The target is a bacteriocin immunity protein from Lacticaseibacillus, or possibly one domain of it. The site lies on its helices, where acidic residues sit among polar, basic and aliphatic ones. The binder is a nanobody that reaches this surface with its CDR1 and CDR3 loops.

Target sequence: MKSVKNTSSKVKWFSGGNDRRQQAIEIINKLIDCPEVNQSDALLSKLDGYREELTQQKQSVPFILSRMNVDVGKSIQDNSVTLSDTANALVDELGQLSQIHWGY

Starting nanobody: QVQLQESGGGLVQAGGSLTLSCAVSGLTNNRIVLGWFRQAPGKEREFVAAIKWSDGSTYYTDSVKGRFTISRDNAKNTVFLQMNSLKPEDTAVYYCAARYSLSLGGSDRPEFYKYWGQGTQVTVSS

Modelled complex:
Amino acid sequence: MKSVKNTSSKVKWFSGGNDRRQQAIEIINKLIDCPEVNQSDALLSKLDGYREELTQQKQSVPFILSRMNVDVGKSIQDNSVTLSDTANALVDELGQLSQIHWGY
Amino acid sequence: QVQLQESGGGLVQAGGSLTLSCAVSGLTNNRIVLGWFRQAPGKEREFVAAIKWSDGSTYYTDSVKGRFTISRDNAKNTVFLQMNSLKPEDTAVYYCAARYSLSLGGSDRPEFYKYWGQGTQVTVSS
Repeated sequence: MKSVKNTSSKVKWFSGGNDRRQQAIEIINKLIDCPEVNQSDALLSKLDGYREELTQQKQSVPFILSRMNVDVGKSIQDNSVTLSDTANALVDELGQLSQIHWGY
Repeated sequence: QVQLQESGGGLVQAGGSLTLSCAVSGLTNNRIVLGWFRQAPGKEREFVAAIKWSDGSTYYTDSVKGRFTISRDNAKNTVFLQMNSLKPEDTAVYYCAARYSLSLGGSDRPEFYKYWGQGTQVTVSS
């Protein structure tokens, strides 16, 4: 599986966790701001929880994002949430962010 | 979009009281957390208090517990900060902030709040 293009050149190894962590929080904030997202209790609660995990620094960023992307994707399907184009793009960004390999 | 407007700031003597108001407009639902932050000259913005709109639950920073009370009036879409026993170190610009959320977790994180008011000055003189 190849890494996506959009992040590897801008993220330093030992500062990359903070950059990736902050990027994830920003994408989550934008996603929560989408009306179809903030009107779904199930999806909002999931996103609240993962955003808080990202600030607690108890788990690695790749581990948090991997769990979040599966859990959020399932929540969207289980609750029949119809995402806007904006929300779909943000979900795609989260997916791409989680798939970047930090082979170091 | 959510808009926030603070009012009620001013000059007050130490030991006095003041009530700040935050008028909220543009809400599409009640899944919102509102908070008060403050920033003194030369200092970083710091959390004061938050309230969850849906159930009225609250969270305070330690330095204001017992002195400040955050509350809401659902009919007026307004959040209040009642400040009692004011001290000179409470002098700051006070900001109302808002985020869509069902949790008070992370309320002390300014980066979680998407919407911000313009601020109101509170000055506590000795």

Numbering runs sequentially along each chain and follows no antibody scheme. All structures and binding effects here are evaluated in silico, not measured. Each variant carries substitutions in the nanobody and is compared with the parent, the best design up to that point.

## Variant 1: Arg31Tyr

Problem: Arg31, in CDR1, forms a salt bridge with target Asp41 and rests against target Gln39 and Leu44. What does Arg31Tyr do?

Solution: It is predicted to diminish binding sharply, and the variant cannot be placed reliably on the target. Tyrosine offers a broad surface but no positive charge, so the likely cost is the pairing with target Asp41.

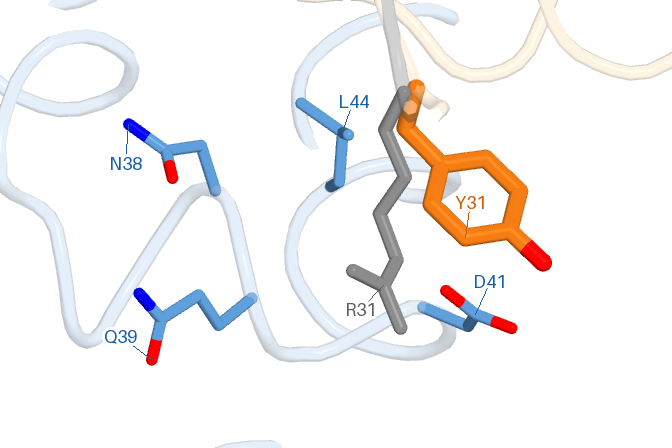
Arg31Tyr is laid onto the parent's pose near target Gln39, Asp41 and Leu44, with the old side chain gray, the new one orange and target residues blue. Throughout, dashed lines are the polar contacts of just the one model drawn; some don't hold up in repeat predictions, and the text doesn't count them.

## Variant 2: Phe112Leu

Problem: Phe112, in CDR3, lies against target Ile25, Arg51 and Thr55. How does the smaller, still hydrophobic Phe112Leu fare?

Solution: The modelled interface deteriorates greatly. Leu112 still meets target Arg51 and Thr55 but no longer reaches Ile25, while binder Tyr100 gains a backbone hydrogen bond to target Arg51. These modest shifts do not explain so large a drop.

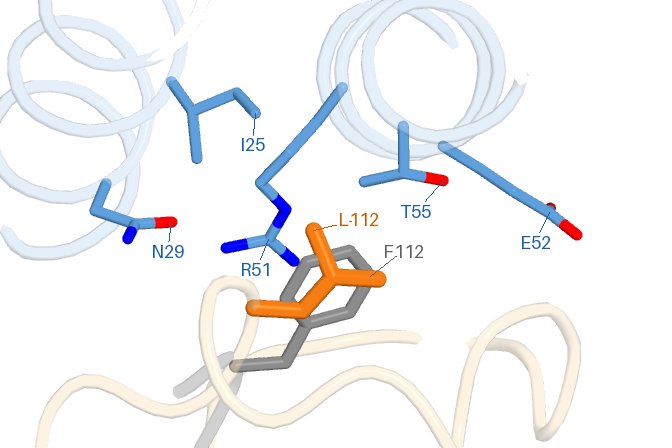
Phe112Leu is shown with target Ile25, Arg51 and Thr55.

## Variant 3: Arg31Lys and Phe112Trp

Problem: Arg31 pairs with target Asp41, and Phe112 covers target Ile25, Arg51 and Thr55. What follows from combining Arg31Lys with Phe112Trp?

Solution: Predicted binding is essentially unchanged, and the parent stays. Lys31 keeps the salt bridge, which suggests that either basic side chain can serve. Trp112 touches target Ile25 and Arg51 but not Thr55. Binder Arg109, Glu111 and Tyr115 lose their contacts with target Thr55, Asn29 and Asp33, respectively, at no apparent net cost.

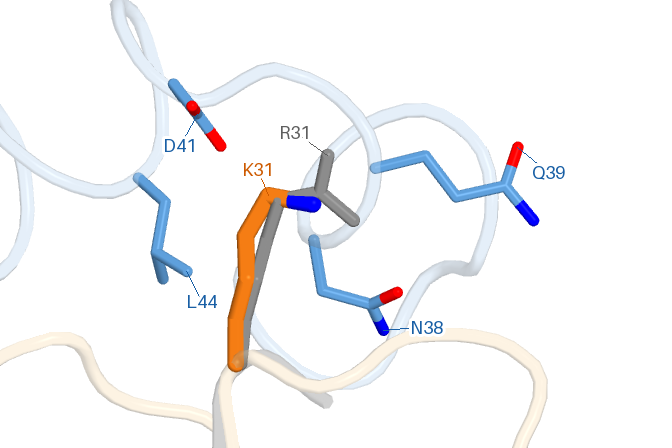
Arg31Lys is shown with target Gln39, Asp41 and Leu44.

## Variant 4: Asn29Gln

Problem: The binder's Asn29, in CDR1, hydrogen-bonds to target Asn38. What happens when Asn29Gln extends the amide by a methylene group?

Solution: The variant is a much poorer predicted binder. Gln29 still hydrogen-bonds to target Asn38 and also reaches its backbone, so the contacts do not account for the result. The loop may simply be suited to the shorter side chain.

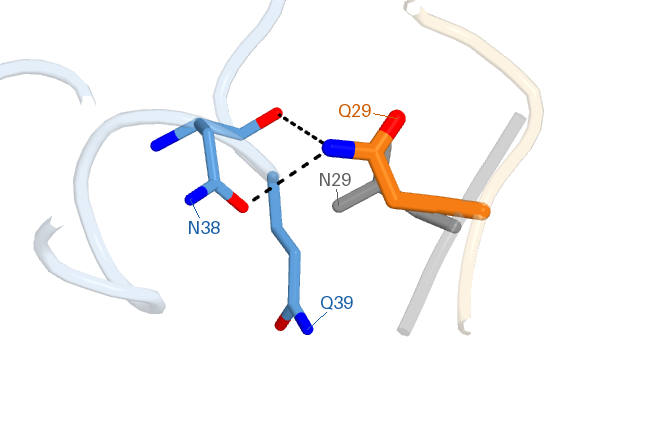
Asn29Gln is shown with target Asn38 and Gln39.

## Variant 5: Ser101Ala

Problem: Ser101, in CDR3, hydrogen-bonds to target Asp48. What is the effect of Ser101Ala, which removes the hydroxyl?

Solution: Predicted binding falls steeply, and no dependable binding arrangement emerges. Alanine is close to serine in size but its side chain cannot donate a hydrogen bond, so the link to the target's carboxylate is probably an anchor.

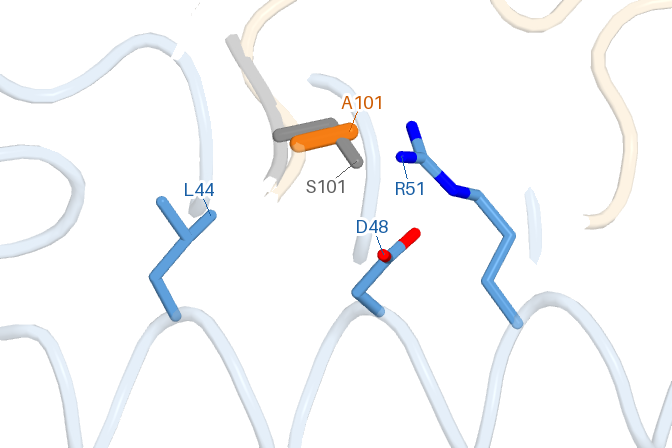
Ser101Ala is shown with target Leu44, Asp48 and Arg51.

## Variant 6: Tyr100Phe and Phe112Met

Problem: In CDR3, Tyr100 leans on target Asn38, and Phe112 on target Ile25, Arg51 and Thr55. How do Tyr100Phe and Phe112Met perform together?

Solution: The pair is predicted to diminish binding greatly, and the nanobody's placement becomes uncertain. One substitution removes a hydroxyl and the other exchanges a ring for a flexible chain. Either or both could be responsible.

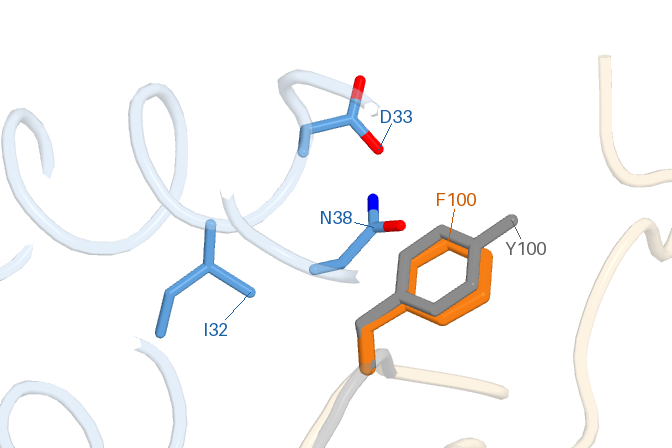
Tyr100Phe is laid onto the parent's pose beside target Ile32, Asp33 and Asn38.

## Variant 7: Asn29Tyr

Problem: The small amide of binder Asn29 hydrogen-bonds to target Asn38. What does a large polar ring, Asn29Tyr, do in its place?

Solution: The modelled interface deteriorates severely. Tyr29 finds no consistent partner on the target, and binder Tyr115 loses its hydrogen bond to target Asp33. Together with the glutamine result, this suggests that the position accommodates larger side chains poorly.

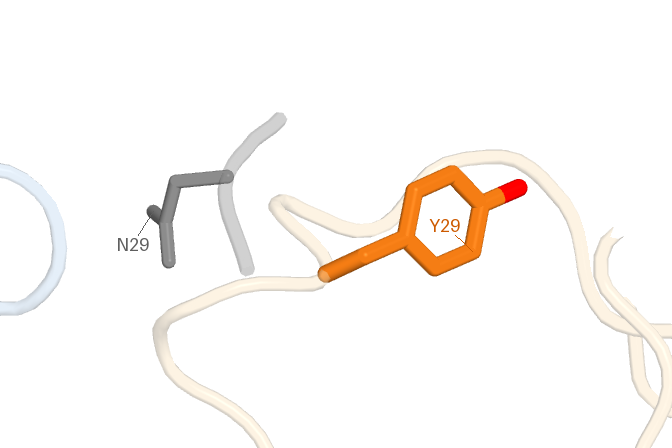
Asn29Tyr is shown with the parent laid onto the new pose and no target residue close enough to draw.

## Variant 8: Arg99Lys

Problem: Arg99, in CDR3, sits near the similarly charged Arg51 of the target. Does Arg99Lys alter the prediction?

Solution: Predicted binding holds about level, and the substitution is not kept. Lys99 remains near target Arg51, and binder Phe112 adds a contact with target Glu52. Lysine is also positive, so any repulsion presumably persists.

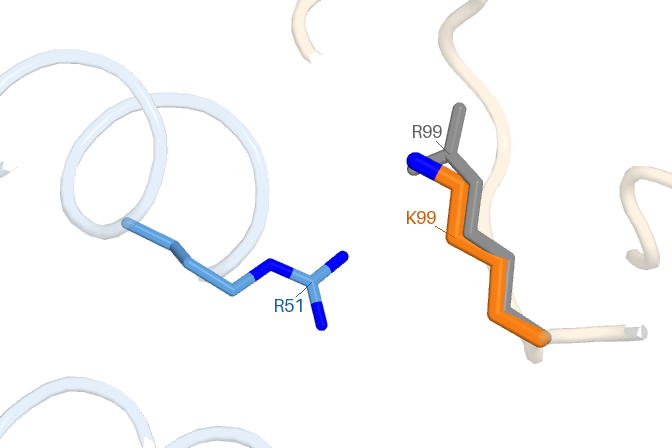
Arg99Lys is shown with target Arg51.

## Variant 9: Arg109His and Tyr115Arg

Problem: In CDR3, Arg109 touches target Thr55, and Tyr115 hydrogen-bonds to target Asp33. What do Arg109His and Tyr115Arg do together?

Solution: They are predicted to boost binding, and both pass into the new parent. His109 keeps the contact with target Thr55, while Arg115 forms a salt bridge with target Asp33. Replacing a neutral donor with a charged one is a plausible source of the gain, though neither substitution is tested alone.

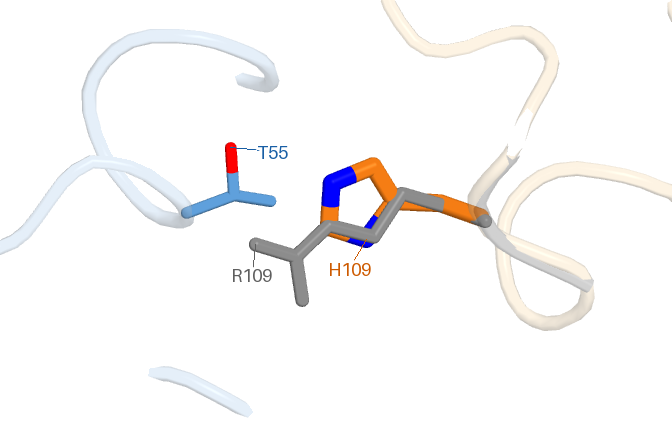
Arg109His is shown with target Thr55.

## Variant 10: Ser101Asn

Problem: In the new parent, Ser101 still hydrogen-bonds to target Asp48. How does another hydrogen-bond donor, Ser101Asn, compare?

Solution: This is a far poorer predicted binder, with no trustworthy position on the target. Polarity alone seems insufficient: the bulkier amide may not fit where serine's short hydroxyl meets the carboxylate.

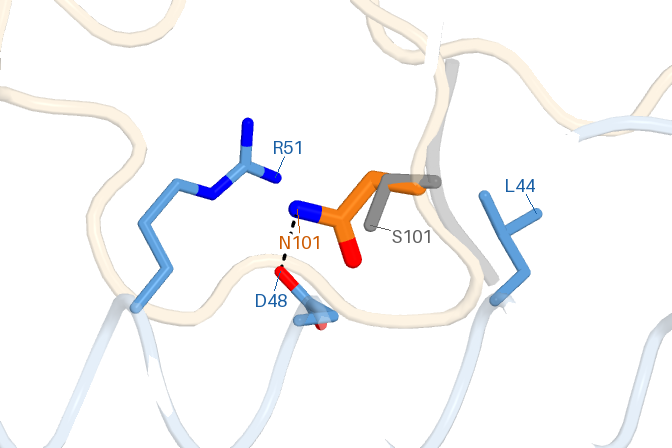
Ser101Asn is shown with target Leu44, Asp48 and Arg51.

## Variant 11: Arg31Lys and Phe112Glu

Problem: Arg31 bridges to target Asp41, and Phe112 lies against target Ile25, Arg51 and Thr55. What results from Arg31Lys with Phe112Glu?

Solution: The modelled interface is about as good as before, so the parent stays. Lys31 retains the salt bridge and hydrogen-bonds to the backbone of target Asn38 and Gln39. Glu112 forms a salt bridge and a backbone hydrogen bond with target Arg51 and a hydrogen bond with Thr55, but comes near the negative Asp48. Binder Arg99 now pairs with target Asp48, and binder Tyr100 gains a backbone hydrogen bond to target Arg51. Gains and repulsion may cancel, but position 112 apparently need not be hydrophobic.

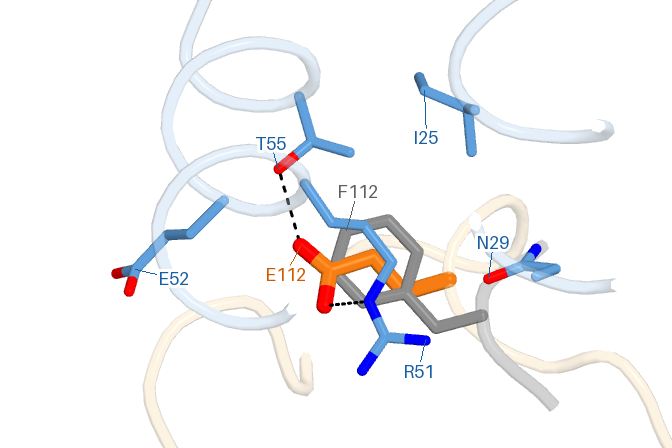
Phe112Glu is shown with target Ile25, Arg51, Glu52 and Thr55.

## Variant 12: Arg31Ser and Tyr100Phe

Problem: Arg31 reaches target Gln39, Asp41 and Leu44, while Tyr100 in this parent contacts target Ile32 and Asn38. How do Arg31Ser and Tyr100Phe fare?

Solution: Predicted binding drops heavily, and the complex has no well-defined arrangement. Serine lacks the charge and reach for a salt bridge to target Asp41, which may be reason enough, but the missing tyrosine hydroxyl could also contribute.

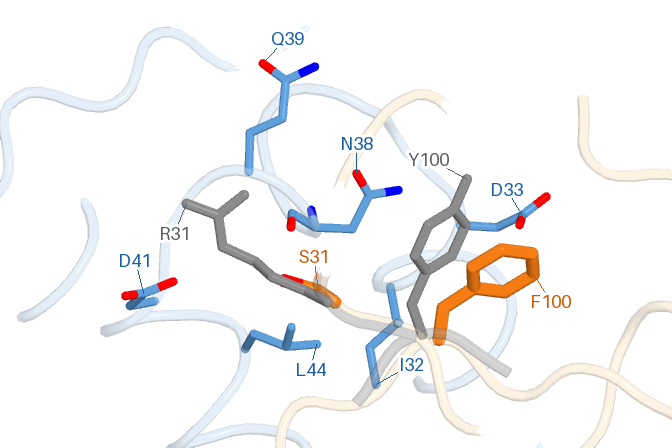
Arg31Ser and Tyr100Phe are laid onto the parent's pose near target Ile32, Asn38, Asp41 and Leu44.

## Variant 13: Ser101His and Phe112Ala

Problem: Ser101 bonds to target Asp48, and Phe112 spans target Ile25, Arg51 and Thr55. What happens when Ser101His enlarges one and Phe112Ala shrinks the other?

Solution: The variant is a much poorer predicted binder and cannot be positioned with any certainty. The earlier replacements of Ser101 make histidine a likely cause, leaving the effect of Ala112 unknown.

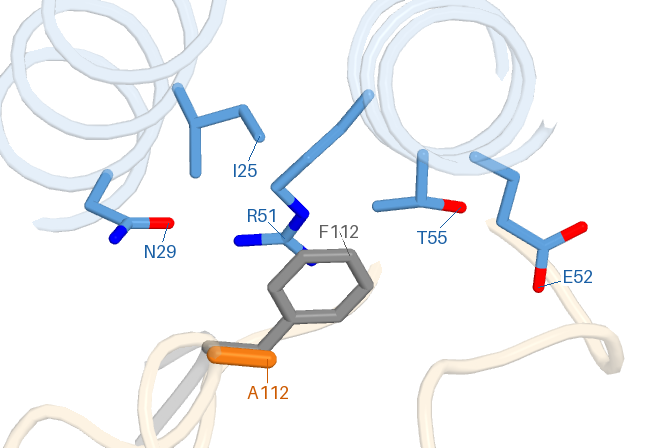
Phe112Ala is laid onto the parent's pose beside target Ile25, Arg51 and Thr55.

## Variant 14: Gly106Lys and Arg115Gln

Problem: In CDR3, Gly106 makes a backbone hydrogen bond to target Glu52, and Arg115 a salt bridge to target Asp33. What comes of Gly106Lys with Arg115Gln?

Solution: The modelled interface deteriorates sharply, leaving the binding mode unresolved. Neutral glutamine cannot keep the salt bridge, and lysine may disturb a loop shape that glycine permits. Their effects cannot be separated.

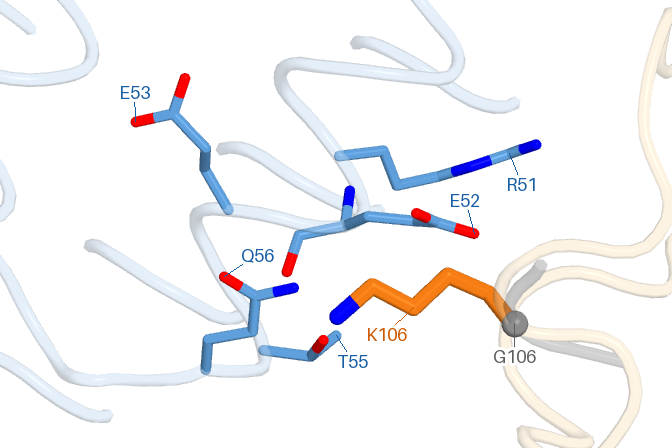
Gly106Lys is laid onto the parent's pose near target Arg51, Glu52 and Thr55.

## Variant 15: Tyr100Asn and Glu111Asp

Problem: Tyr100 contacts target Ile32 and Asn38, and Glu111, also in CDR3, makes a backbone hydrogen bond to target Asn29. How do the shorter Tyr100Asn and Glu111Asp compare?

Solution: They are predicted to diminish binding. Both positions keep their contacts, and Asn100 adds a hydrogen bond to target Asp33, but binder Arg115 loses its salt bridge to that same residue. The exchange may be unfavorable, although it cannot be pinned on either substitution.

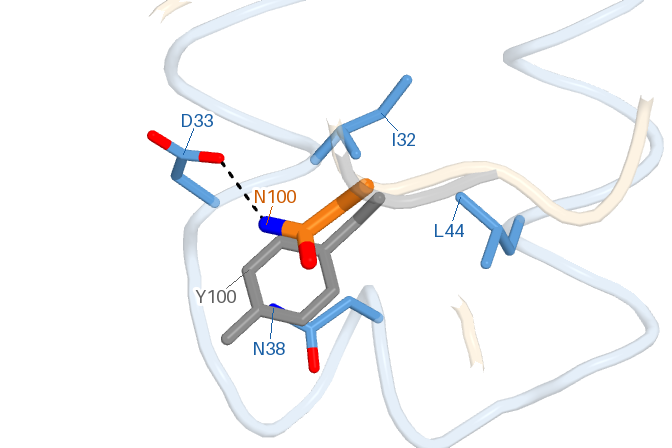
Tyr100Asn is shown with target Ile32, Asp33 and Asn38.

## Variant 16: Ser101Ala

Problem: Ser101 hydrogen-bonds to target Asp48. What does Ser101Ala do now that the parent carries His109 and Arg115?

Solution: Predicted binding again falls greatly. Ala101 only grazes target Leu44 and Asp48, and the neighboring binder Leu102 loses its backbone hydrogen bond to target Asp48. A new salt bridge from binder Arg99 to that aspartate does not compensate. Serine probably helps hold this stretch of the loop in place.

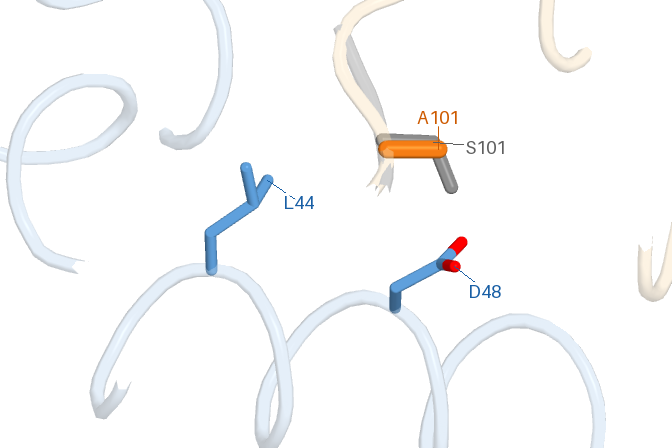
Ser101Ala is shown with target Leu44 and Asp48.

## Variant 17: Phe112Thr

Problem: Phe112 rests against target Ile25, Arg51 and Thr55. What is the effect of a small, branched, polar residue, Phe112Thr?

Solution: The modelled interface improves, and this variant becomes the parent. Thr112 touches target Arg51 and makes a backbone hydrogen bond to it. Binder Tyr100 also gains a backbone hydrogen bond to target Arg51, binder Glu111 takes up the contact with target Ile25, and binder Leu102 reaches target Ser45. A compact side chain may let CDR3 settle more closely, though the leucine result shows that merely shrinking the residue is not enough.

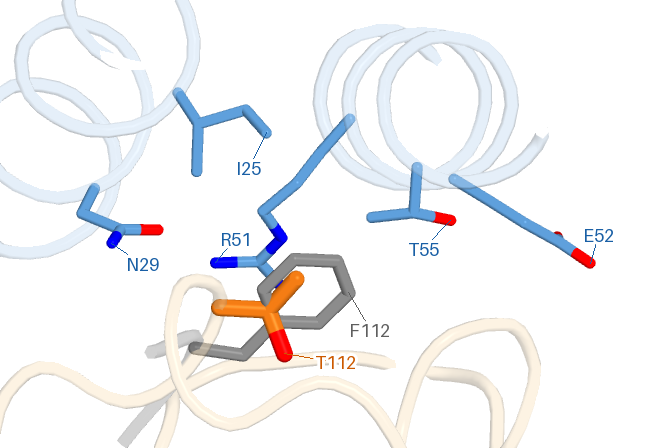
Phe112Thr is shown with target Ile25, Arg51 and Thr55.

## Variant 18: Lys114His

Problem: Lys114, in CDR3, runs along target Asn29, Lys30 and Asp33 and forms a salt bridge with the last. How does Lys114His fare?

Solution: The variant is a poorer predicted binder. His114 still touches target Asn29 and Asp33, but the salt bridge and the contact with target Lys30 are gone. Histidine is shorter and mostly uncharged at neutral pH, which likely suits the aspartate less well.

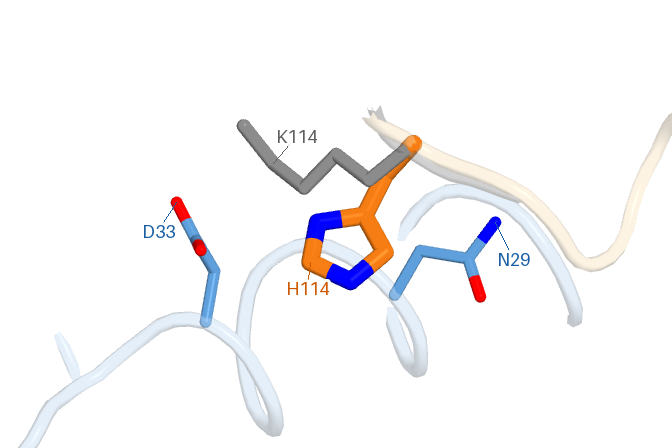
Lys114His is shown with target Asn29 and Asp33, with the parent laid onto the new pose.

## Variant 19: Arg31Tyr and Lys114Tyr

Problem: Arg31 and Lys114 form salt bridges with target Asp41 and Asp33, respectively. What do Arg31Tyr and Lys114Tyr do together?

Solution: They are predicted to diminish binding severely, and no convincing complex is obtained. Both positive charges are removed. Arg31Tyr alone is already very costly in the starting design, so the share of Lys114Tyr is unclear.

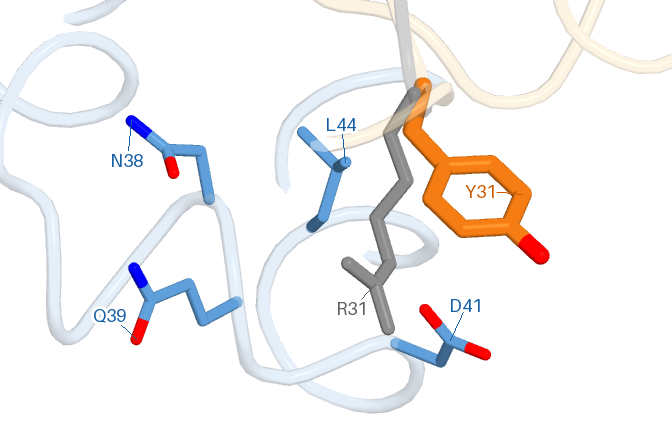
Arg31Tyr is laid onto the parent's pose near target Gln39, Asp41 and Leu44.

## What the target asks of a binder

The best design is variant 17, which carries Arg109His, Phe112Thr and Tyr115Arg. It is a far better predicted binder than the starting nanobody, and its interface is modelled with confidence.

Final nanobody: QVQLQESGGGLVQAGGSLTLSCAVSGLTNNRIVLGWFRQAPGKEREFVAAIKWSDGSTYYTDSVKGRFTISRDNAKNTVFLQMNSLKPEDTAVYYCAARYSLSLGGSDHPETYKRWGQGTQVTVSS

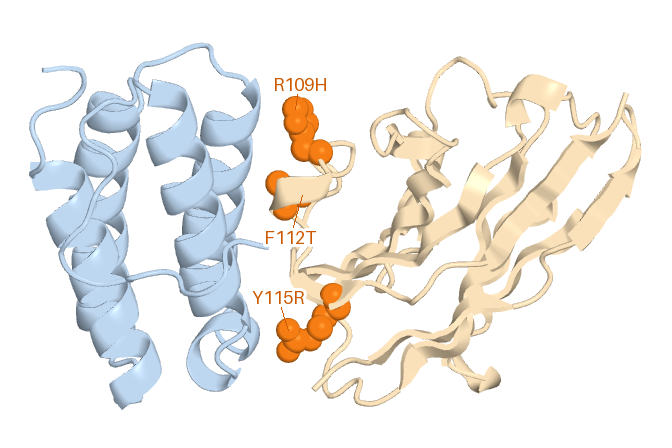
The final complex is shown with the target pale blue, the binder pale orange and the side chains that differ from the start as orange spheres.

The predictions favor a binder that meets the target's aspartates with suitable partners. Target Asp41 calls for a long basic side chain at binder position 31, either arginine or, apparently, lysine. Target Asp33 is best served by Lys114 and Arg115. Target Asp48 favors the small hydroxyl of Ser101, supported by backbone hydrogen bonds from Leu102 and Ser103, with Leu102 also lying against target Leu44.

Around these anchors, the predictions favor asparagine at binder position 29, facing target Asn38, and threonine at 112, beside target Arg51. Binder Tyr100, Gly106 and His109 are reasonable to keep, although none is tested in isolation.

The changes to avoid are removing the positive charge at binder positions 31, 114 or 115, replacing Ser101, enlarging binder Asn29 and placing leucine at 112. Even a conservative substitution can be costly in these models, and extra hydrogen bonds do not by themselves make a better predicted binder.